The target is a thioredoxin from a Candidatus Saccharibacteria bacterium, and the sequence shown may be one domain of it. Thioredoxins are small proteins that reduce disulfide bonds in other proteins. The binder is a nanobody, a single antibody domain that reaches its target mainly through three loops, CDR1, CDR2 and CDR3. Both chains are numbered sequentially from their first residue, so the nanobody numbers do not follow an antibody scheme.

Target sequence: MKLVILYRPLSEHGSKTEEFMREYRRIYPESKIEVIEIDTREGMAMASLYDVVQYPAILALRTDGSVADIWQGDNFPLMQEVLATTRT

Starting binder sequence: QVQLQESGGGLVQAGGSLRLSCTTSGLTFSSATGSWFRQAPGEEREFVGAIYAPGDFTDYADSVKGRFTISRDNAKNTFYLQMNSLKTEDTAVYYCAAAPSRGRSEGPAEIYWGQGTQVTVSS

A model of the two together, with the target as the first chain:
């Protein structure tokens, strides 16, 4: 299970996204978070692949690349919600 | 080392115009996002607008749309904020910020901040 963050740094919602990443890493110091900027070729490809239409977006992906969960838009999930998904 | 320096702040009458500059060094400028934030006394810092690399896509807070314009000059490593139709509510310290575009990474963007420049809009 890995966490993928699609967001736009230095945007209106960028600070909340960065606070979320810091807290997640504080709880799981050894976890890998993959961060992809949406205004790049890779970011646009990732958004198309997973039908991401709102930013910021948080994807929990299984080892095989399948989606365990997606959270997108201004309403960030509770940390407990994300942790419950990424533990499994 | 990365440095950002704002200039162009000052006192201006309501309805007037002012252009802020943010000169950068130590940064791969052509691939960096530049952004402006502002903070009035006793308030949280708020987003004003940004110019994103690549493609020079711009975005603005609703409170400044149509009045403020962000641009960049790659030859001078400088971001600009053109402020027109200024209101007393625009009075704040204005900060530029920059982040190199990284595409894919393992954590929050590395953000560099300027020291701020005061803009005061009198009625």
């Amino acid at each position: 299970m890995k966490l993928v963050i699609l967001y736009r740094p230095l945007s209106e919602h960028g600070s909340k996204t960065e606070e979320f990443m810091r807290e997640y890493r504080r709880i799981y110091p050894e976890s890998k978070i993959e961060v992809i900027e949406i205004d790049t070729r890779e970011g646009m490809a990732m958004a198309s692949l997973y039908d991401v239409v709102q930013y910021p977006a948080i994807l929990a992906l299984r080892t095989d690349g399948s989606v365990a969960d997606i959270w997108q838009g201004d309403n960030f999930p509770l940390m407990q919600e994300v942790l419950a998904t990424t533990r499994t | 080392q990365v440095q950002l320096q704002e200039s162009g702040g000052g006192l201006v009458q309501a309805g007037g115009s002012l252009r802020l500059s943010c000169t950068t060094s130590g940064l791969t400028f052509s691939s960096a996002t530049g952004s402006w934030f502002r903070q009035a006394p006793g308030e949280e810092r708020e987003f004003v607008g940004a110019i994103y690399a690549p493609g020079d896509f711009t975005d603005y807070a609703d409170s400044v749309k149509g009045r403020f314009t962000i641009s960049r000059d790659n030859a001078k490593n400088t971001f600009y904020l053109q402020m027109n139709s200024l209101k007393t509510e625009d009075t704040a310290v204005y900060y530029c910020a920059a982040a190199p575009s990284r595409g894919r990474s393992e954590g929050p963007a590395e953000i560099y901040w300027g020291q701020g420049t005061q803009v005061t809009v009198s009625s």

The site combines three surfaces of the target. A loop from R8 to E12 presents L10, a greasy side chain. An edge strand, K32 to E37, offers backbone for pairing and carries the acids E34 and E37, with E42 and D39 close by. A helix contributes E18, M21 and R25.

In the starting design, binder residues T33, S35, F37, A97, A99 and I111 gather around L10. CDR3 runs along the strand: G103 and S105 pair backbone to backbone with E37 and V35, S101 hydrogen-bonds to E37, and R104 forms salt bridges with E34 and E42. Structures and outcomes alike are computed; no binding has been measured.

### Trial 1: P to Y at 54, G to F at 107

When P to Y at position 54 and G to F at position 107 go into the binder together, predicted affinity holds about level, and the incumbent stays. P54, in CDR2, hardly meets D39 of the target; Y54 lies against D39 and T40. G107, in CDR3, makes only slight contact with the helix and strand, while F107 packs against R25. Both aromatic rings find surface, but the contacts do not show why this brings no gain.

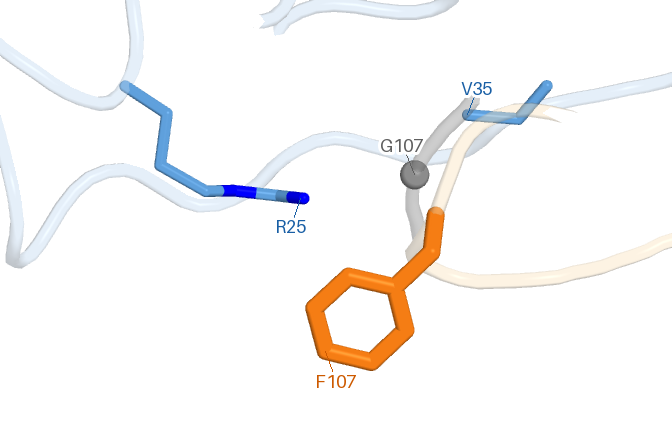
Close-up of G to F at 107 near target residues R25 and V35, with the old side chain gray, the new one orange and the target's residues blue. Dashes in these pictures mark polar contacts in a single prediction; the discussion ignores those that don't recur across predictions.

### Trial 2: G to E at 107, P to L at 108

Checked in silico, G to E at position 107 with P to L at position 108 looks like a wash, and the incumbent stays. Both sit in CDR3, facing the target's helix. E107 forms a salt bridge with R25, and L108 keeps P108's contacts with E18 and M21 while adding Y7. Elsewhere, binder R104 now lies close to K2, another positive charge, which may offset some of the benefit.

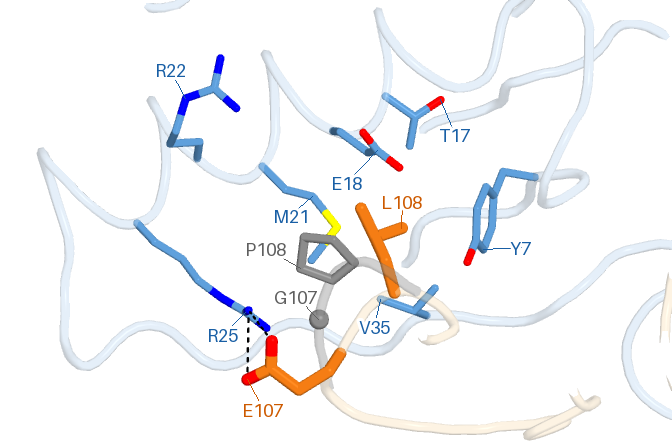
Close-up of P to L at 108 and G to E at 107, among target residues Y7, E18, M21 and R25.

### Trial 3: S to Q at 35

The outcome of S to Q at position 35 is a large predicted loss of binding, so the incumbent stays. S35, in CDR1, is a small residue that touches L10 and hydrogen-bonds to its backbone. The model cannot place Q35 with confidence, so its new contacts are unknown. Glutamine is much longer than serine, and a likely reason is that it does not fit in the space beside L10.

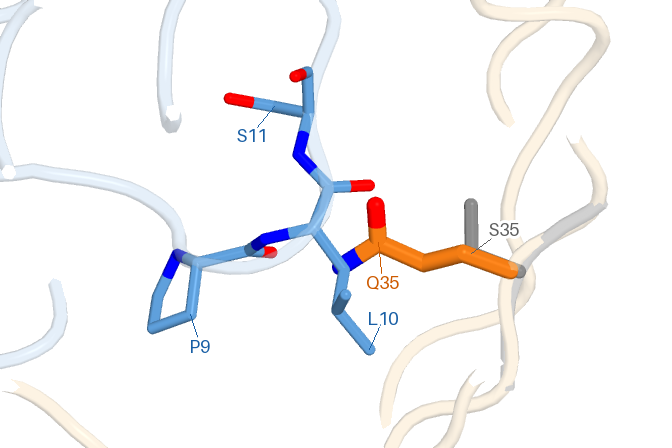
Close-up of S to Q at 35, laid onto the earlier design's pose, near target residues P9, L10 and S11.

### Trial 4: A to Q at 99

Swapping in A to Q at position 99 is predicted to leave the binder a stronger binder of the target, and this version becomes the incumbent. A99, in CDR3, touches only L10. Q99 covers P9 and L10 and also hydrogen-bonds to E37. The hydrogen bonds from S35 to the L10 backbone and from S101 to E37 disappear, while Y52 gains one to the L10 backbone. Glutamine probably suits this spot because it is long enough to cover the loop and polar enough to meet the acid.

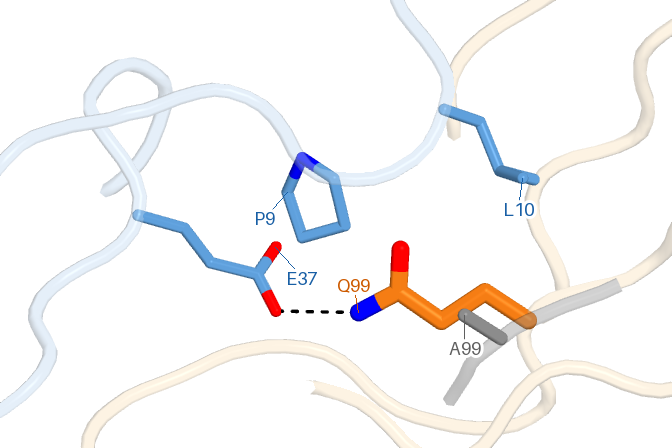
Close-up of A to Q at 99 with target residues P9, L10 and E37.

### Trial 5: A to S at 97, S to E at 105

With A to S at position 97 and S to E at position 105 in place, the binder falls far behind the incumbent in the prediction, and the incumbent stays. Both residues are in CDR3. A97 only grazes L10, whereas S105 pairs backbone to backbone with V35. Neither new side chain is placed reliably. A negative charge at 105 would arrive near E34 and E37, so repulsion is a plausible cause, but the pair cannot be separated.

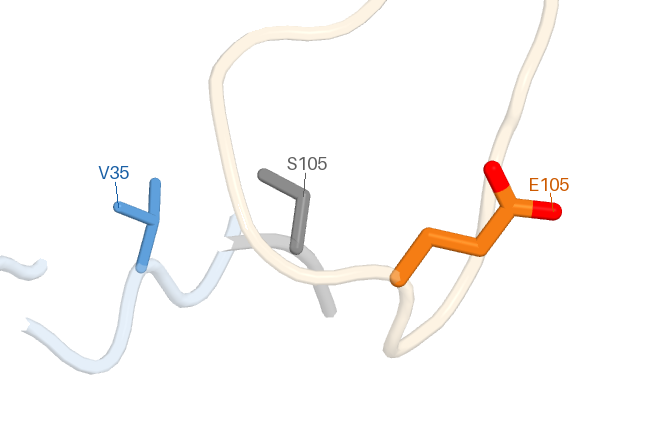
Close-up of S to E at 105 beside target residue V35.

### Trial 6: P to R at 54, A to P at 109

Introduced into the binder, P to R at position 54 with A to P at position 109 gives a predicted affinity that is improved, and the pair is carried forward. P54, in CDR2, has no steady contact; R54 forms a salt bridge with E37 and lies over D39 and T40. In CDR3, P109 gives up A109's backbone hydrogen bond to Y7 but packs against Y7, P9 and V35. S101 regains its hydrogen bond to E37, while R102 loses its salt bridges with E37 and D39. Positive charge beside acids is a sensible reason for R54 to help, though the gain belongs to the pair.

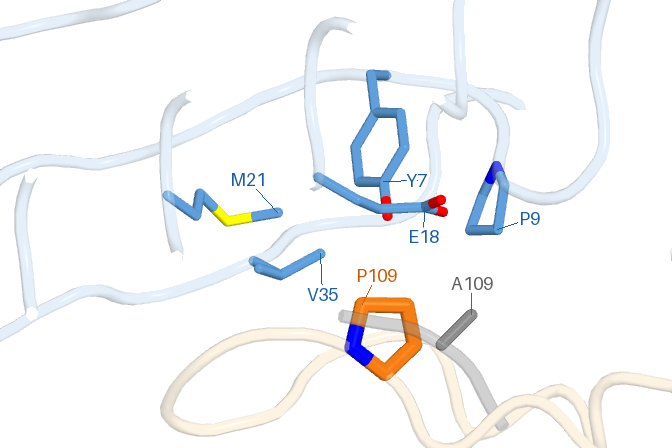
Close-up of A to P at 109 among target residues Y7, P9 and V35.

### Trial 7: S to G at 101

When S to G at position 101 goes into the binder, predicted affinity falls steeply, and the incumbent stays. S101, in CDR3, hydrogen-bonds to E37. Glycine has no side chain to make that bond, and the model gives G101 no dependable position. Loss of the polar group is the simplest explanation, and the greater flexibility of glycine may add to it.

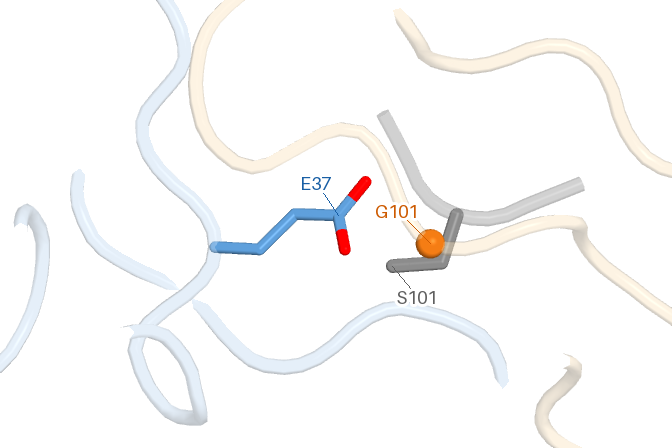
Close-up of S to G at 101 facing target residue E37.

### Trial 8: F to Q at 57, E to Y at 106

Checked in silico, F to Q at position 57 with E to Y at position 106 looks like a downgrade, and the incumbent stays. F57, in CDR2, packs against R8 and D39; Q57 replaces that with a hydrogen bond to R8. E106, in CDR3, has only slight contact with R25 and I33, while Y106 packs against K32 and E34 and hydrogen-bonds to R25 through its backbone. Y52 loses its hydrogen bond to the L10 backbone, and G103 loses one of its bonds to E37. These losses may outweigh the new contacts, but neither substitution can be blamed alone.

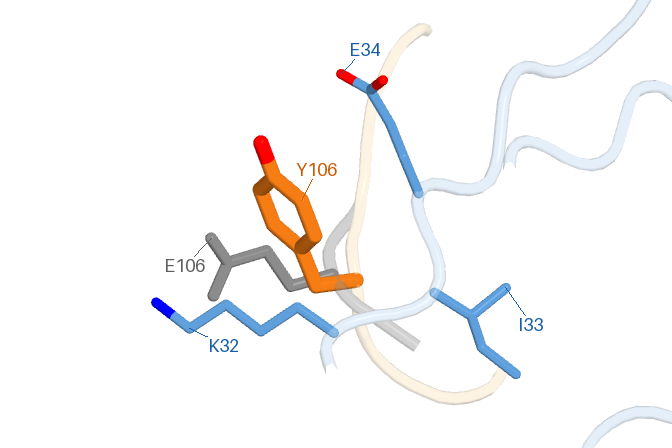
Close-up of E to Y at 106 with target residues K32, I33 and E34.

### Trial 9: S to K at 105

The outcome of S to K at position 105 is a large predicted loss of binding, and the incumbent stays. K105, in CDR3, keeps the backbone pairing with V35 that S105 makes, yet its side chain adds no contact. Nearby, G103 loses its backbone pairing with E37, and P108 comes away from M21. Opposite charge alone evidently does not suit this position in the model; the long, flexible lysine may disturb its neighbors.

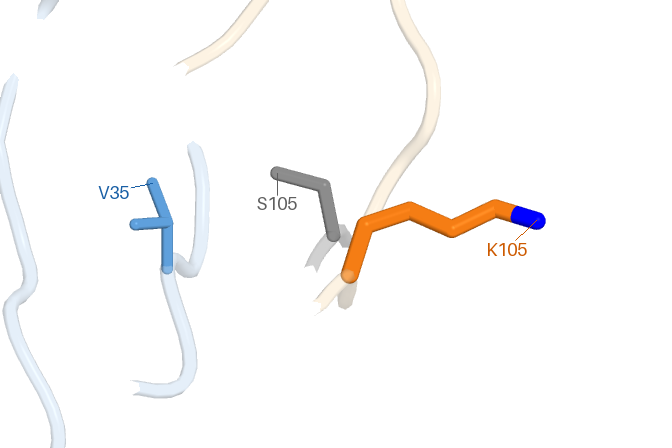
Close-up of S to K at 105 beside target residue V35.

### Trial 10: R to Y at 104, P to Y at 108

Swapping in R to Y at position 104 and P to Y at position 108 is predicted to leave a far weaker binder of the target, so the incumbent stays. In CDR3, R104 forms salt bridges with E34 and E42 and packs along I36, while P108 rests on M21. Neither tyrosine can be placed with confidence. Tyrosine lacks the positive charge that answers the two acids, which probably matters, but the share due to position 108 is unknown.

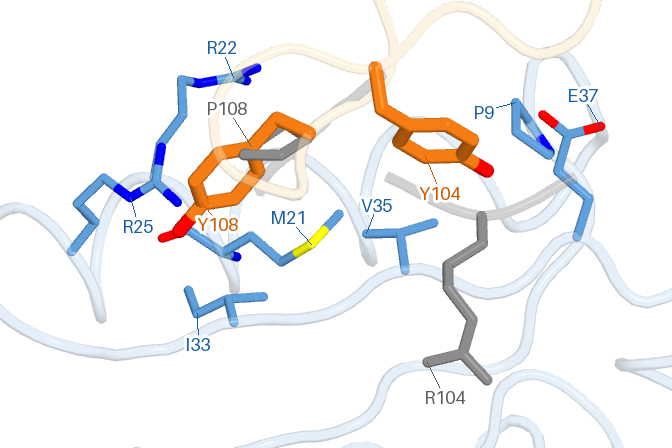
Close-up of R to Y at 104 and P to Y at 108, laid onto the earlier design's pose, with M21, R25, V35 and E37 among the target residues.

### Trial 11: I to T at 111

With I to T at position 111 in place, the binder is predicted to underperform the incumbent by a wide margin, and the incumbent stays. I111, at the end of CDR3, packs against L10; T111 scarcely reaches it. The hydrogen bonds from Y52 to the L10 backbone and from Q99 to E37 also vanish. Threonine is smaller and more polar than isoleucine, so it probably makes a poorer partner for a greasy leucine.

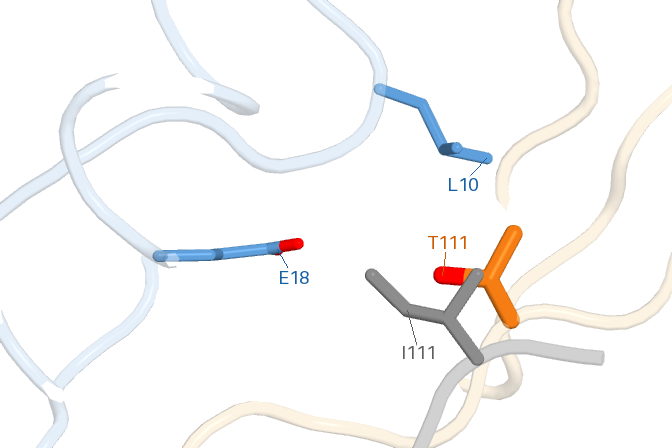
Close-up of I to T at 111 near target residues L10 and E18.

### Trial 12: T to V at 33

Introduced into the binder, T to V at position 33 gives a predicted affinity that is badly compromised, and the incumbent stays. T33, in CDR1, packs against L10, and so does V33, which is similar in size but has no hydroxyl. The changes appear elsewhere: F47 leaves L10, Y52 loses its hydrogen bond to the L10 backbone, and F57 leaves D39. The contact at position 33 itself does not explain so large a drop.

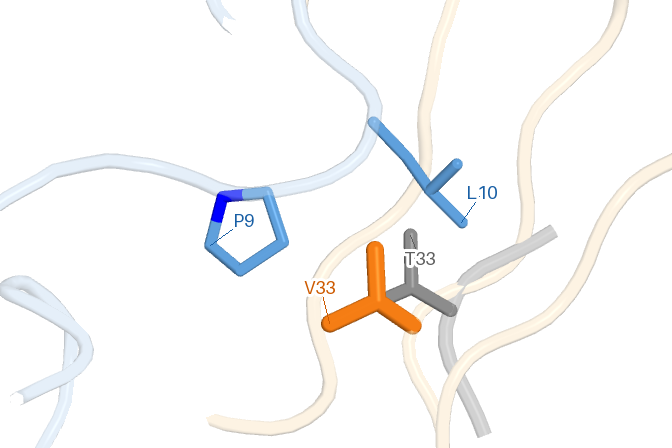
Close-up of T to V at 33 near target residues P9 and L10.

### Trial 13: Y to W at 52

When Y to W at position 52 goes into the binder, predicted affinity falls sharply, and the incumbent stays. Y52, in CDR2, packs against R8 and hydrogen-bonds to the backbone of L10. W52 still packs against R8 and adds S11, but the hydrogen bond is gone, F47 leaves L10, and R54 leaves D39. The larger ring may crowd its neighbors out of place.

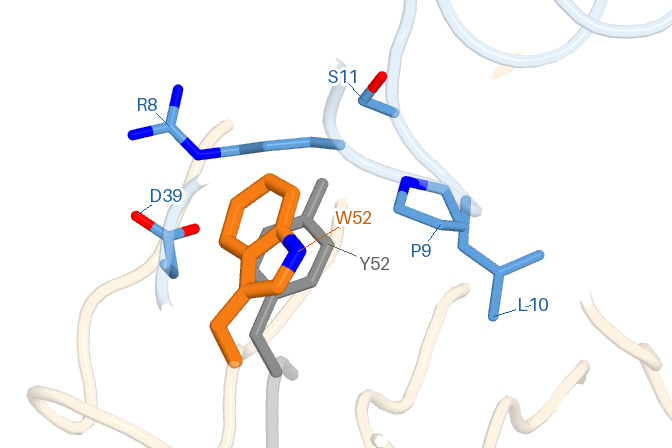
Close-up of Y to W at 52 among target residues R8, L10, S11 and D39.

### Trial 14: S to Y at 105

Checked in silico, S to Y at position 105 looks like an upgrade, and it becomes part of the incumbent. Y105 keeps the CDR3 backbone pairing with V35, then packs against V35 and E37 and hydrogen-bonds to E37. Y52 loses its hydrogen bond to the L10 backbone, and F47 leaves L10. Tyrosine probably suits this place because its ring can cover valine while its hydroxyl meets the acid.

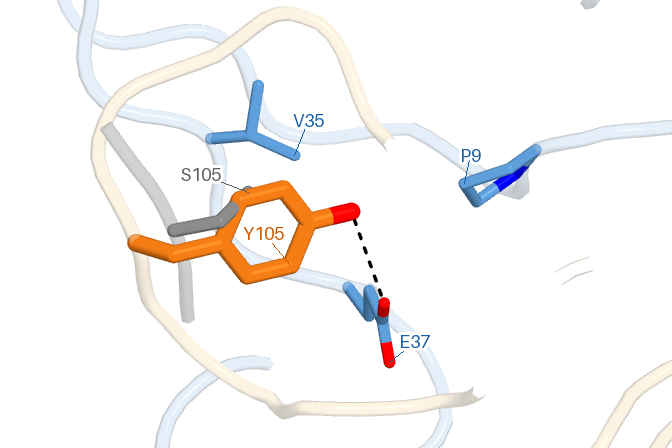
Close-up of S to Y at 105 with target residues V35 and E37.

### Trial 15: R to G at 54, P to L at 109

The outcome of R to G at position 54 with P to L at position 109 is a large predicted loss of binding, and the incumbent stays. R54, in CDR2, packs against D39 and T40, and P109, in CDR3, packs against P9. The model settles on no reliable position for either replacement. Glycine removes both the bulk and the positive charge beside D39, a likely part of the loss, but the effect of L109 cannot be separated.

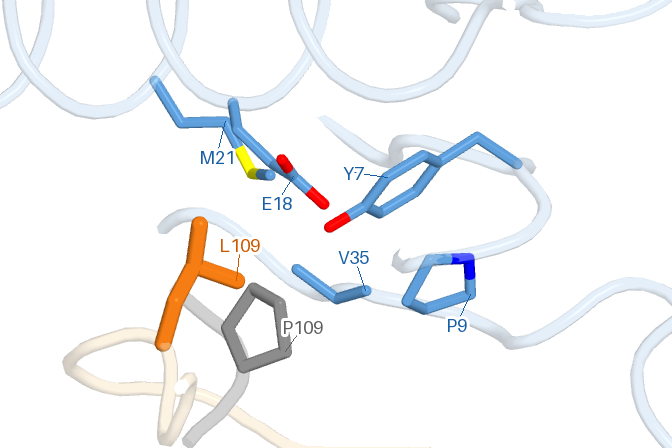
Close-up of P to L at 109 among target residues Y7, P9 and V35.

### Trial 16: Y to A at 105

Swapping in Y to A at position 105 is predicted to leave a weaker binder of the target, and the incumbent stays. A105 keeps the backbone pairing with V35 but loses the packing on V35 and E37 and the hydrogen bond to E37. E106 gains a hydrogen bond to the I33 backbone, without making up the difference. Since the pairing survives, the tyrosine side chain itself appears to contribute.

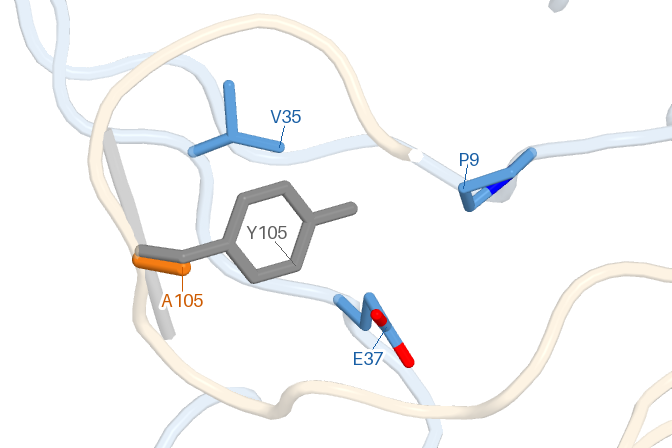
Close-up of Y to A at 105 with target residues V35 and E37.

### Trial 17: T to D at 33, R to L at 102

With T to D at position 33 and R to L at position 102 in place, the binder is predicted to outperform the incumbent, and it takes over that role. D33, in CDR1, gives up T33's contact with L10 and sits near E37, a like charge. In CDR3, L102 hardly meets E37, where R102 made a backbone hydrogen bond. Neither change looks helpful locally. Elsewhere, F47 returns to L10, and Y52 packs there and regains its hydrogen bond to the L10 backbone. That may account for the gain, though the contacts do not settle it.

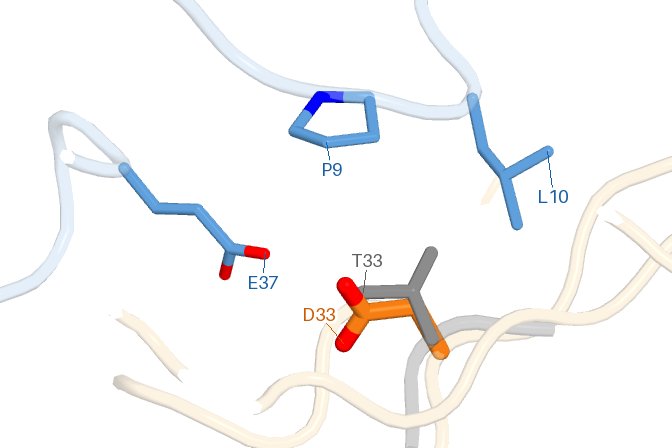
Close-up of T to D at 33 near target residues L10 and E37.

### What this target wants from a binder

The last incumbent is the overall best, predicted to bind far better than the starting design. It carries D33, R54, Q99, L102, Y105 and P109.

Final binder sequence: QVQLQESGGGLVQAGGSLRLSCTTSGLTFSSADGSWFRQAPGEEREFVGAIYARGDFTDYADSVKGRFTISRDNAKNTFYLQMNSLKTEDTAVYYCAAQPSLGRYEGPPEIYWGQGTQVTVSS

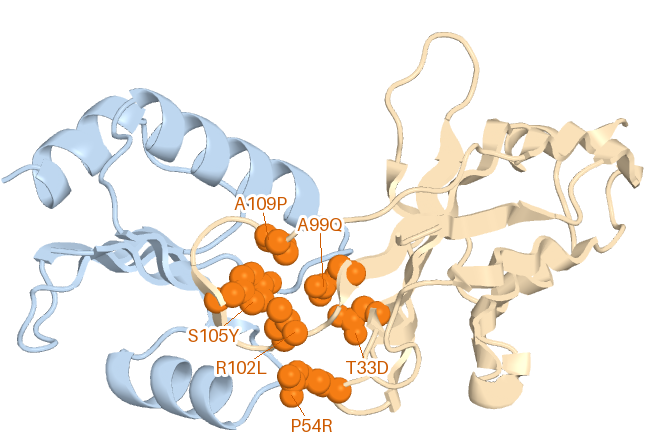
The whole final complex, with the target pale blue, the binder pale orange and the side chains that differ from the start shown as orange spheres.

The predictions favor a snug, mostly greasy setting for L10. I111 should stay hydrophobic, position 35 should stay small, and position 52 prefers tyrosine to tryptophan. Position 99 rewards a longer polar side chain that covers P9 and L10 and reaches E37.

Along the strand, the predictions favor keeping the backbone pairing and answering the acids. S101 should keep its hydroxyl for E37. Position 105 does best with tyrosine; alanine is weaker and lysine much worse, while glutamate failed only as part of a pair. Keeping R104 opposite E34 and E42 is prudent, as is a positive charge at position 54 near D39, though both lessons come from paired substitutions.

Proline at 109 also rests on paired evidence. Filling position 107 brought no predicted gain in either pair tried. Position 33 is the least understood: valine alone does badly, while aspartate does well alongside L102, for reasons the contacts leave open.